# Working through a minibinder interface with an IrrE N-terminal-like protein

The starting design is an 80-residue minibinder that lays two helices against a largely helical face of its target, an IrrE N-terminal-like domain-containing protein from a Vulcanimicrobiota bacterium.

Target, possibly a single domain: MNLRRAFEMAREFSVRIEHADLGTWGAHELRSEYDPSGPVIRVNQRVIESLRANEAAQFISMAVGHELYHHLEHRGDVDRVADRKARERAADAFALELLNQCHFERNEVEPRSWLTEKGF

Starting binder: MPEVLAREELETPNGTYTIEVVRDDDELYVRVSTADGDSFRAPAEEGDGSSLVPFLLRKGLDTDVILELLDIIEALIEAA

Predicted structure:
């Protein structure tokens, strides 16, 4: 599990990461948001505070990876899927792929092939 | 008695952070602390202290600084 990769990618794209109180449980689980005007990703502090440290770290990495997918959509680097639920599933899949990258491998040849499969 | 095996400091815009690798009986962990006395620990077996990320975000550190701290932590664990 690679909890750093989403942060490394955010740095590569110059997307800031902040924590903020995004409110209580509303219509749905508001875990994070992407603001293209920053650009900035905000992770809900209420969710972070409800979790143990290792769970919170995993949550933050998944939330950042999810919103990075929307940053890529905004840039035009990924084709926008018309169906909203399919877009959200693709964002979650992207975040999970970042989380599953091996941090301690010195040669990262394999990660490029999955990016090609996702239309990168 | 806890034993500090390695120690480093990092100056940041938000203040100086002290990073220590600590052995306490059979437990090996990394402790990150601030000058005002706040601190948090992560198991050394993580390799880079990534469970510290929520603590570091709460301190308002930029992503570059957080990643630099994690790099230092990884190096200190390898050296210890």
């Amino acid at each position: 599990m690679n909890l750093r990769r989403a942060f490394e990618m955010a740095r590569e794209f110059s997307v800031r990461i902040e924590h903020a109180d995004l409110g209580t449980w509303g219509a749905h689980e508001l875990r994070s948001e992407y603001d293209p005007s920053g650009p900035v990703i905000r992770v809900n502090q209420r969710v972070i505070e409800s979790l143990r440290a290792n769970e919170a770290a995993q949550f933050i990495s998944m939330a950042v990876g999810h919103e990075l997918y929307h940053h890529l959509e905004h840039r035009g680097d990924v084709d926008r899927v018309a169906d909203r639920k399919a877009r959200e599933r693709a964002a979650d899949a992207f975040a999970l792929e970042l989380l599953n990258q091996c941090h301690f491998e010195r040669n990262e040849v394999e990660p490029r092939s999955w990016l090609t499969e996702k239309g990168f | 008695m806890p034993e500090v095996l390695a120690r480093e400091e990092l100056e940041t815009p938000n203040g100086t952070y002290t990073i220590e690798v600590v052995r306490d009986d059979d437990e090996l962990y990394v402790r990150v602390s601030t000058a005002d006395g706040d601190s948090f620990r992560a198991p050394a077996e993580e390799g880079d202290g990534s469970s510290l990320v929520p603590f570091l975000l709460r301190k308002g550190l930029d992503t570059d600084v957080i990643l630099e701290l994690l790099d230092i932590i990884e190096a200190l664990i390898e050296a210890a």

On the binder's first helix, Ser50 meets target Leu3, Val53 meets Phe7, and Pro54 rests on Ala56, Ala57 and Ile60. On its second, Thr63 and Leu67 also touch target Phe7, while Asp71 and Glu74 form salt bridges with target Arg4.

All structures and outcomes here are computed, not measured. Each step modifies the reference, meaning the best design so far, and only improvements are carried forward.

## Step 1: P54L/R58I/T63Y/L67N

With P54L/R58I/T63Y/L67N present, the binder's hold is predicted to loosen sharply. Binder Arg58 only grazes the target, but the other changes enlarge two packed side chains and put a polar amide where Leu67 lies along target Phe7, Glu8 and Arg11. No reliable complex emerges, and the blame cannot be divided.

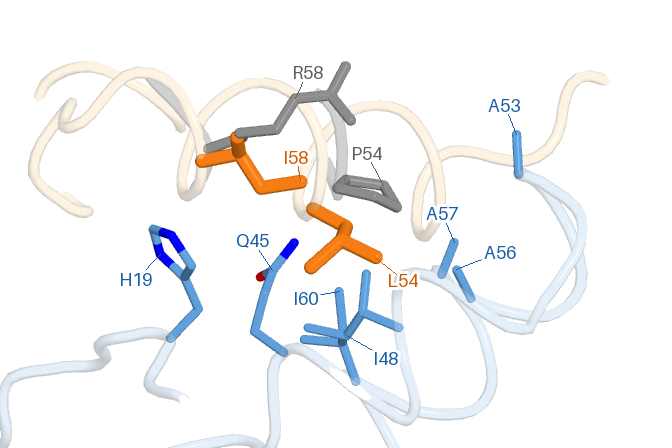
P54L and R58I overlaid on the reference pose near target His19, Ala56 and Ile60, with old side chains gray, new ones orange and target residues blue. The close-ups each come from a single predicted structure, whose polar contacts are dashed; the discussion ignores those that don't recur across predictions.

## Step 2: S50K/S51A/R58F/L70N

Modelled binding under S50K/S51A/R58F/L70N is severely impaired. Binder Ser51 and Arg58 are peripheral, whereas Ser50 and Leu70 sit against target Leu3 and Arg4. That makes the latter two changes likelier culprits, though there is no dependable pose to inspect.

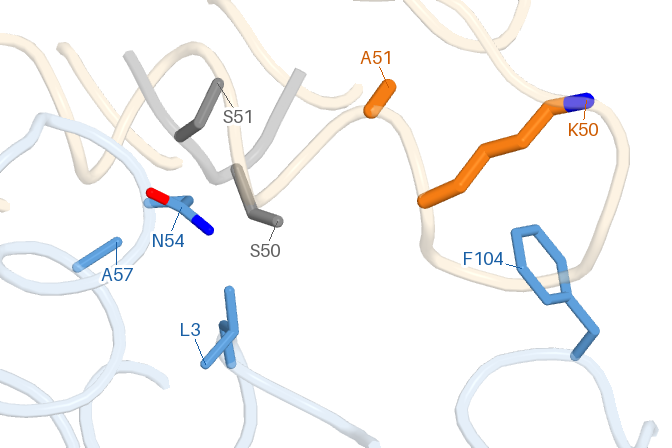
S50K and S51A overlaid on the reference pose near target Leu3, Asn54 and Ala57.

## Step 3: S50D

S50D is computed to be a strongly affinity-reducing change, leaving the binder's placement uncertain. Ser50 touches the greasy side chain of target Leu3, where a carboxylate would probably shed water without adequate compensation.

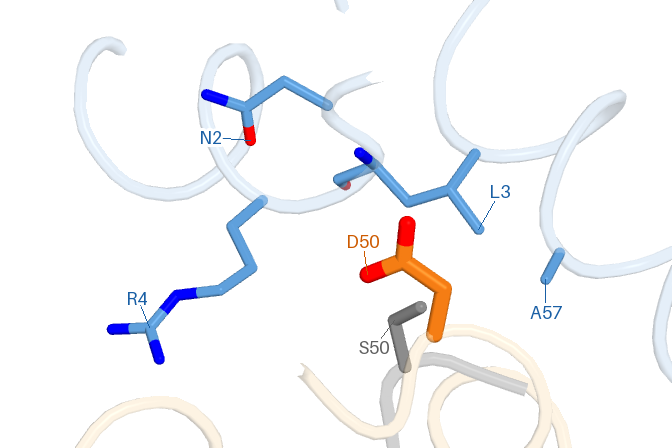
S50D overlaid on the reference pose beside target Leu3, Arg4 and Ala57.

## Step 4: F40Y/G47T/L57I/L67I

For F40Y/G47T/L57I/L67I, the predicted call is much weaker binding, with no convincing pose. Binder Phe40 normally touches target Ala53, and Gly47 has no regular partner. Isoleucine branches closer to the backbone than leucine, which could upset the helices' fit against target Ile60 and Phe7, but no change is isolated.

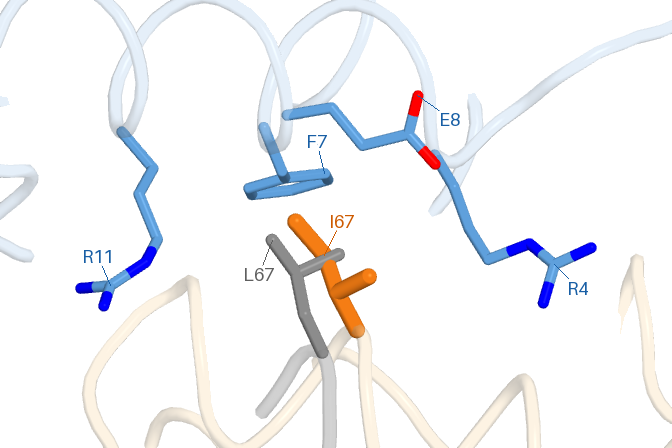
L67I among target Arg4, Phe7, Glu8 and Arg11.

## Step 5: P54A

Per the model, P54A probably lowers affinity a great deal, and the binder no longer docks reliably. The proline ring seems to fill the patch formed by target Ala56, Ala57 and Ile60 as a methyl group cannot. It may also set the local backbone shape.

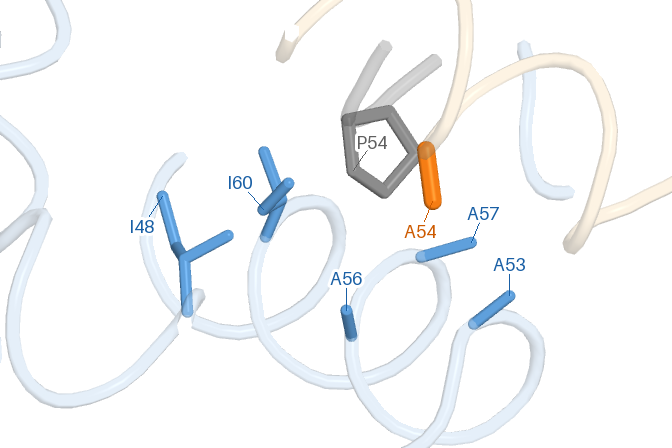
P54A facing target Ala56, Ala57 and Ile60.

## Step 6: L70N

L70N falls far short of the reference in predicted binding and yields no trustworthy pose. Leu70 lies against target Arg4, whose charged tip sits on a hydrocarbon stem. A shorter, polar asparagine presumably supports that stem poorly, and this change could suffice to explain step 2.

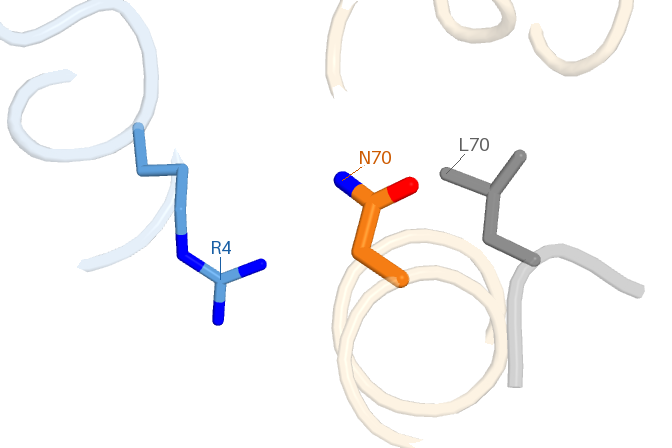
L70N beside target Arg4.

## Step 7: P54L/L57F/D64E/L70Q

Given P54L/L57F/D64E/L70Q, the binder's grip is expected to slacken greatly. Its contacts with target Ile60, Arg11 and Arg4 are all altered at once, and the resulting arrangement is unresolved. Losing binder Pro54 and Leu70 is a plausible cause, judging from the single changes.

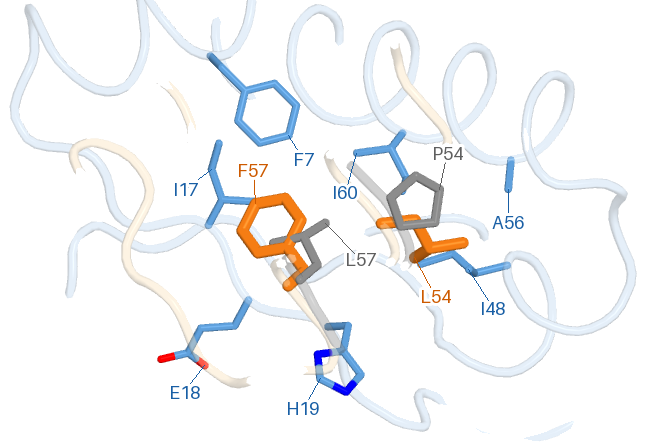
L57F and P54L overlaid on the reference pose near target Ile17, His19 and Ile60.

## Step 8: F40W

Under F40W, predicted binding is badly impaired. Phe40 reaches from a binder strand to target Ala53, a contact the tryptophan fails to keep, perhaps because of its bulk. Binder Phe55 meets Ala53 instead and Arg58 gains a salt bridge to target Glu49, apparently without making up the loss.

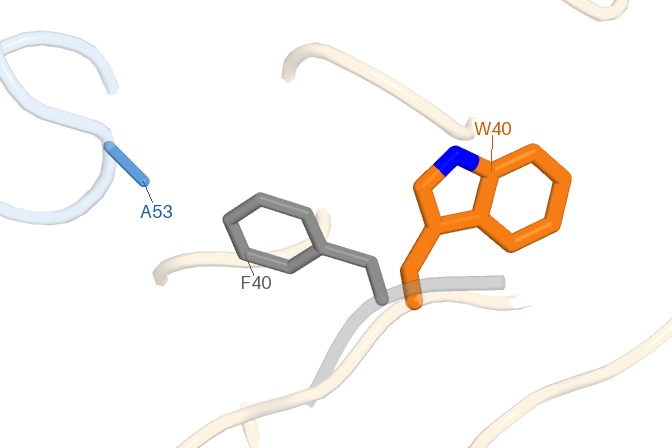
F40W and target Ala53.

## Step 9: S50L/P54I/L57I/L67H

In the modelled complex, S50L/P54I/L57I/L67H is a heavily affinity-reducing combination. All four original residues touch the target, together covering its Leu3, Phe7 and Ile60. Without a credible pose, the missing proline is only one suspect.

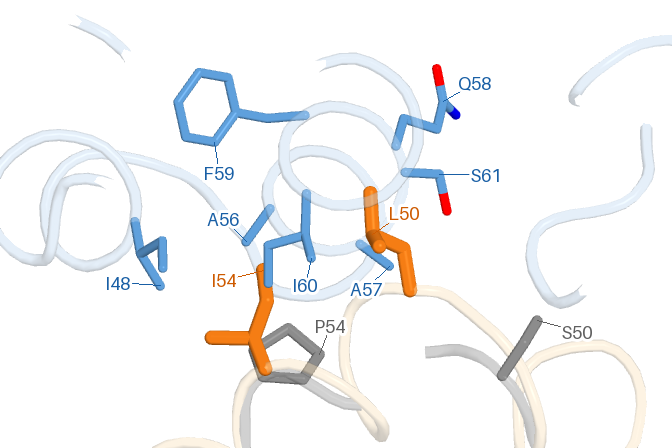
S50L and P54I overlaid on the reference pose near target Ala56, Ala57 and Ile60.

## Step 10: V53I

For V53I, the prediction is enhanced binding. Valine touches only target Phe7, while isoleucine also reaches Leu3 and Ile60. The extra carbon probably fills a hydrophobic gap while keeping valine's branching. This variant becomes the reference.

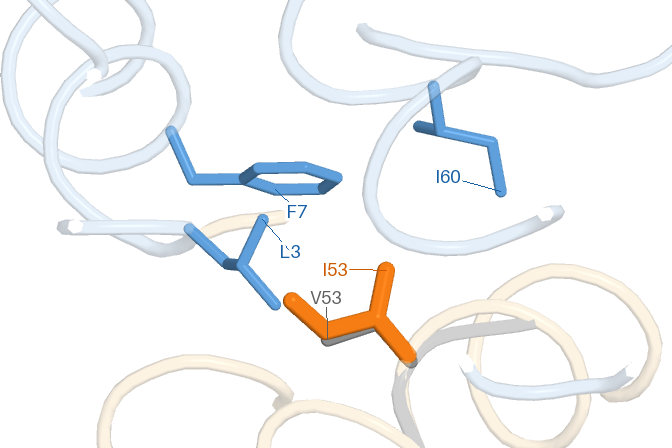
V53I among target Leu3, Phe7 and Ile60.

## Step 11: P54W

The model suggests that P54W cuts affinity drastically, and it finds no secure placement for the binder. The target surface at Ala56, Ala57 and Ile60 probably cannot accommodate an indole. Since alanine also fares badly, proline's particular shape seems to matter.

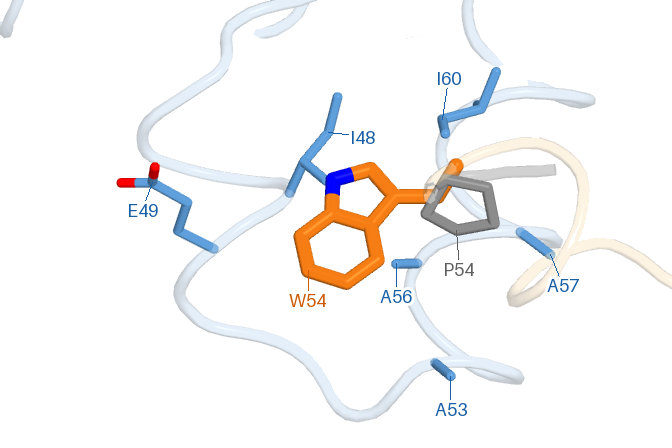
P54W overlaid on the reference pose near target Ile48, Ala56 and Ile60.

## Step 12: R58Y/T63N/E74K/A75K

R58Y/T63N/E74K/A75K underperforms the reference in predicted binding. Binder Tyr58 gains a hydrogen bond to target Glu49, and Asn63 gains one to the backbone of target Phe7. However, Lys74 loses the hydrogen bond that Glu74 makes to target His103 in the current reference, and Lys75 finds no partner. Binder Phe55 also replaces Phe40 against target Ala53. These mixed contacts point to no single cause.

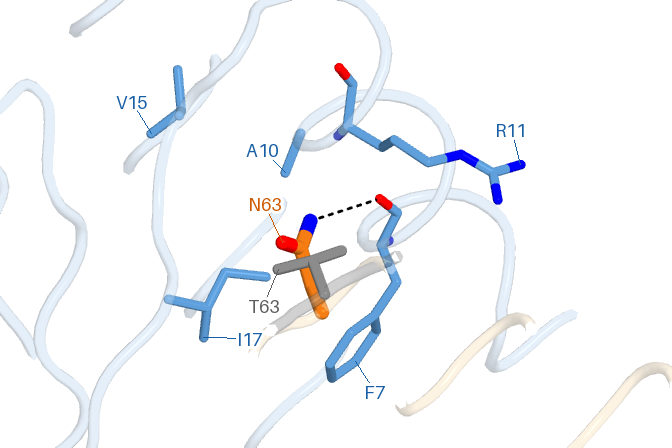
T63N near target Phe7, Arg11 and Ile17.

## Step 13: S51D/L70R/E74R/E78S

With S51D/L70R/E74R/E78S in place, the computed hold weakens dramatically and the pose becomes unreliable. Removing binder Glu78 should ease repulsion from target Glu105. But arginines now replace the partners of target Arg4 and His103, plausibly trading good contacts for repulsion near Arg4.

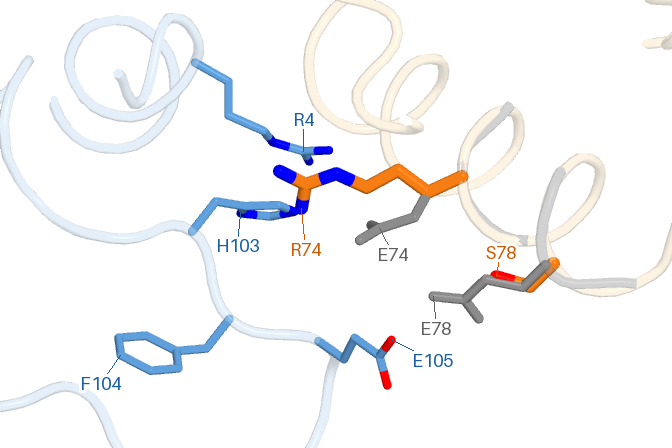
E74R and E78S overlaid on the reference pose near target Arg4, His103 and Glu105.

## Step 14: I53L/R58Q/D64F/E74D

Binding under I53L/R58Q/D64F/E74D is predicted to suffer greatly. The binder shifts: its residues 53 and 54 both lose target Ile60, Pro54 leaves Ala56, and Phe40 leaves Ala53. Binder Gln58 and Phe64 pick up target Ala53 and Ala10, while Asp74 and Asp71 form salt bridges to target Arg4 and Arg11. These gains apparently cannot replace the central packing, though which change drives the shift is unclear.

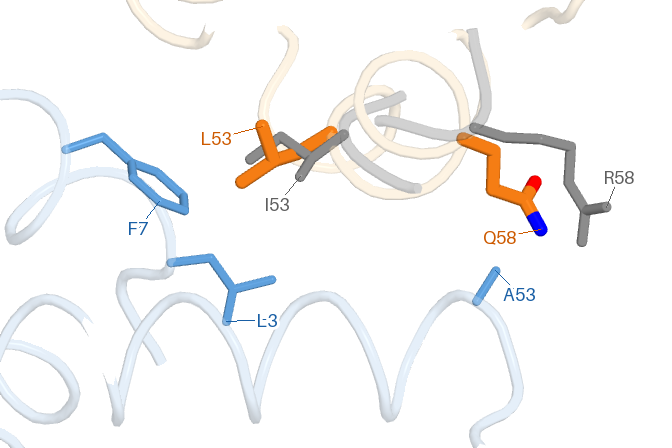
I53L and R58Q near target Leu3, Phe7 and Ala53, with the old binder overlaid on the new pose.

## Step 15: V30A/D36R/T63V/L69V

V30A/D36R/T63V/L69V is predicted to be affinity-enhancing. Of these positions, only 63 consistently touches the target. Swapping its hydroxyl for a methyl keeps target Phe7 and Arg11 and adds Ile17, which suggests a better hydrophobic match. Binder Ile66 also reaches target Phe7, and Glu78 no longer sits close to target Glu105. The other three changes may contribute indirectly, and all four enter the reference.

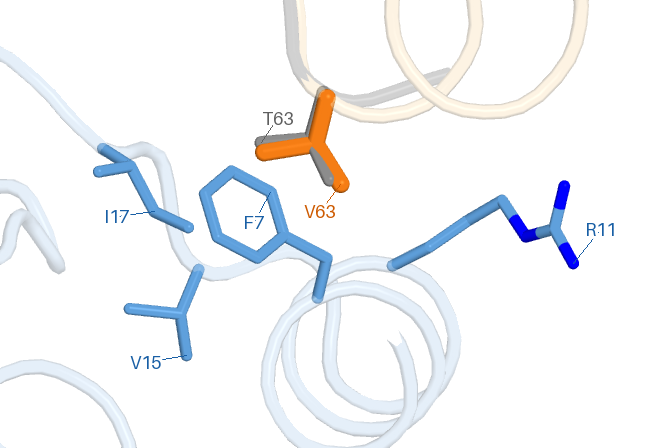
T63V among target Phe7, Arg11, Val15 and Ile17.

## Step 16: S50T

S50T roughly matches the reference in predicted binding. Threonine keeps the contact with target Leu3, although binder Ile66 loses target Phe7. Another small, neutral side chain seems acceptable here, but the change is not kept.

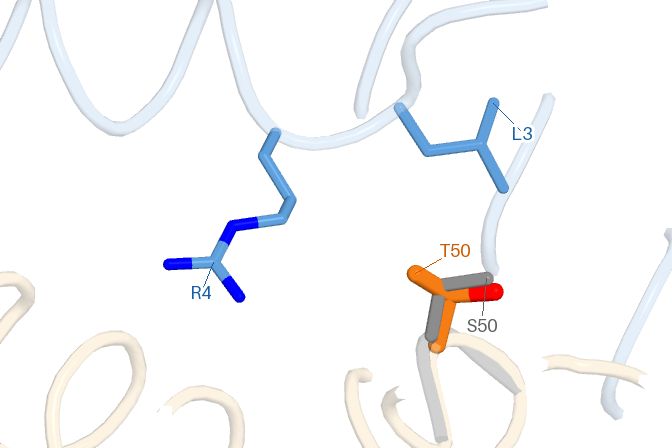
S50T beside target Leu3 and Arg4.

## The final design

The best design comes from step 15 and carries V30A/D36R/V53I/T63V/L69V. Its interface is confidently modelled, and its predicted binding is far better than that of the starting design.

Final binder: MPEVLAREELETPNGTYTIEVVRDDDELYARVSTARGDSFRAPAEEGDGSSLIPFLLRKGLDVDVILEVLDIIEALIEAA

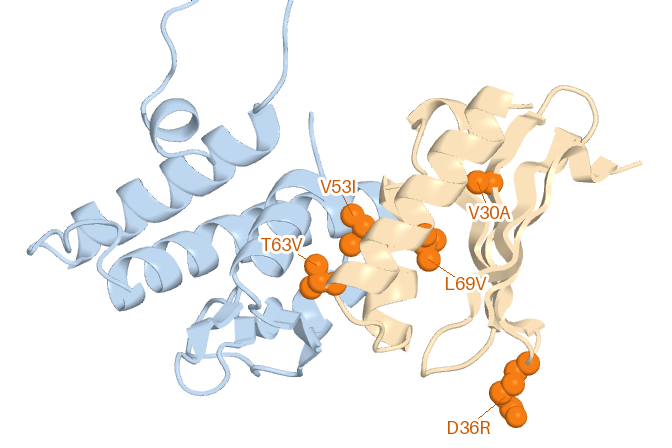
The final complex, with the target pale blue, the binder pale orange and side chains that differ from the start as orange spheres.

## What this target wants

The predictions favor closely fitted hydrophobic side chains over target Phe7, Ile17 and Ile60. The binder supplies Ile53, Pro54, Leu57, Val63, Ile66 and Leu67, with the clearest evidence for isoleucine at 53 and proline at 54.

Around that core, they favor a small, neutral residue at binder position 50, phenylalanine at 40 and leucine at 70. That leucine supports target Arg4, while binder Asp48 and Asp71 pair with its charge.

They disfavor aspartate at 50, tryptophan at 40, polar residues at 70 and every replacement tried for Pro54. New salt bridges or hydrogen bonds are not expected to repay lost packing on this surface.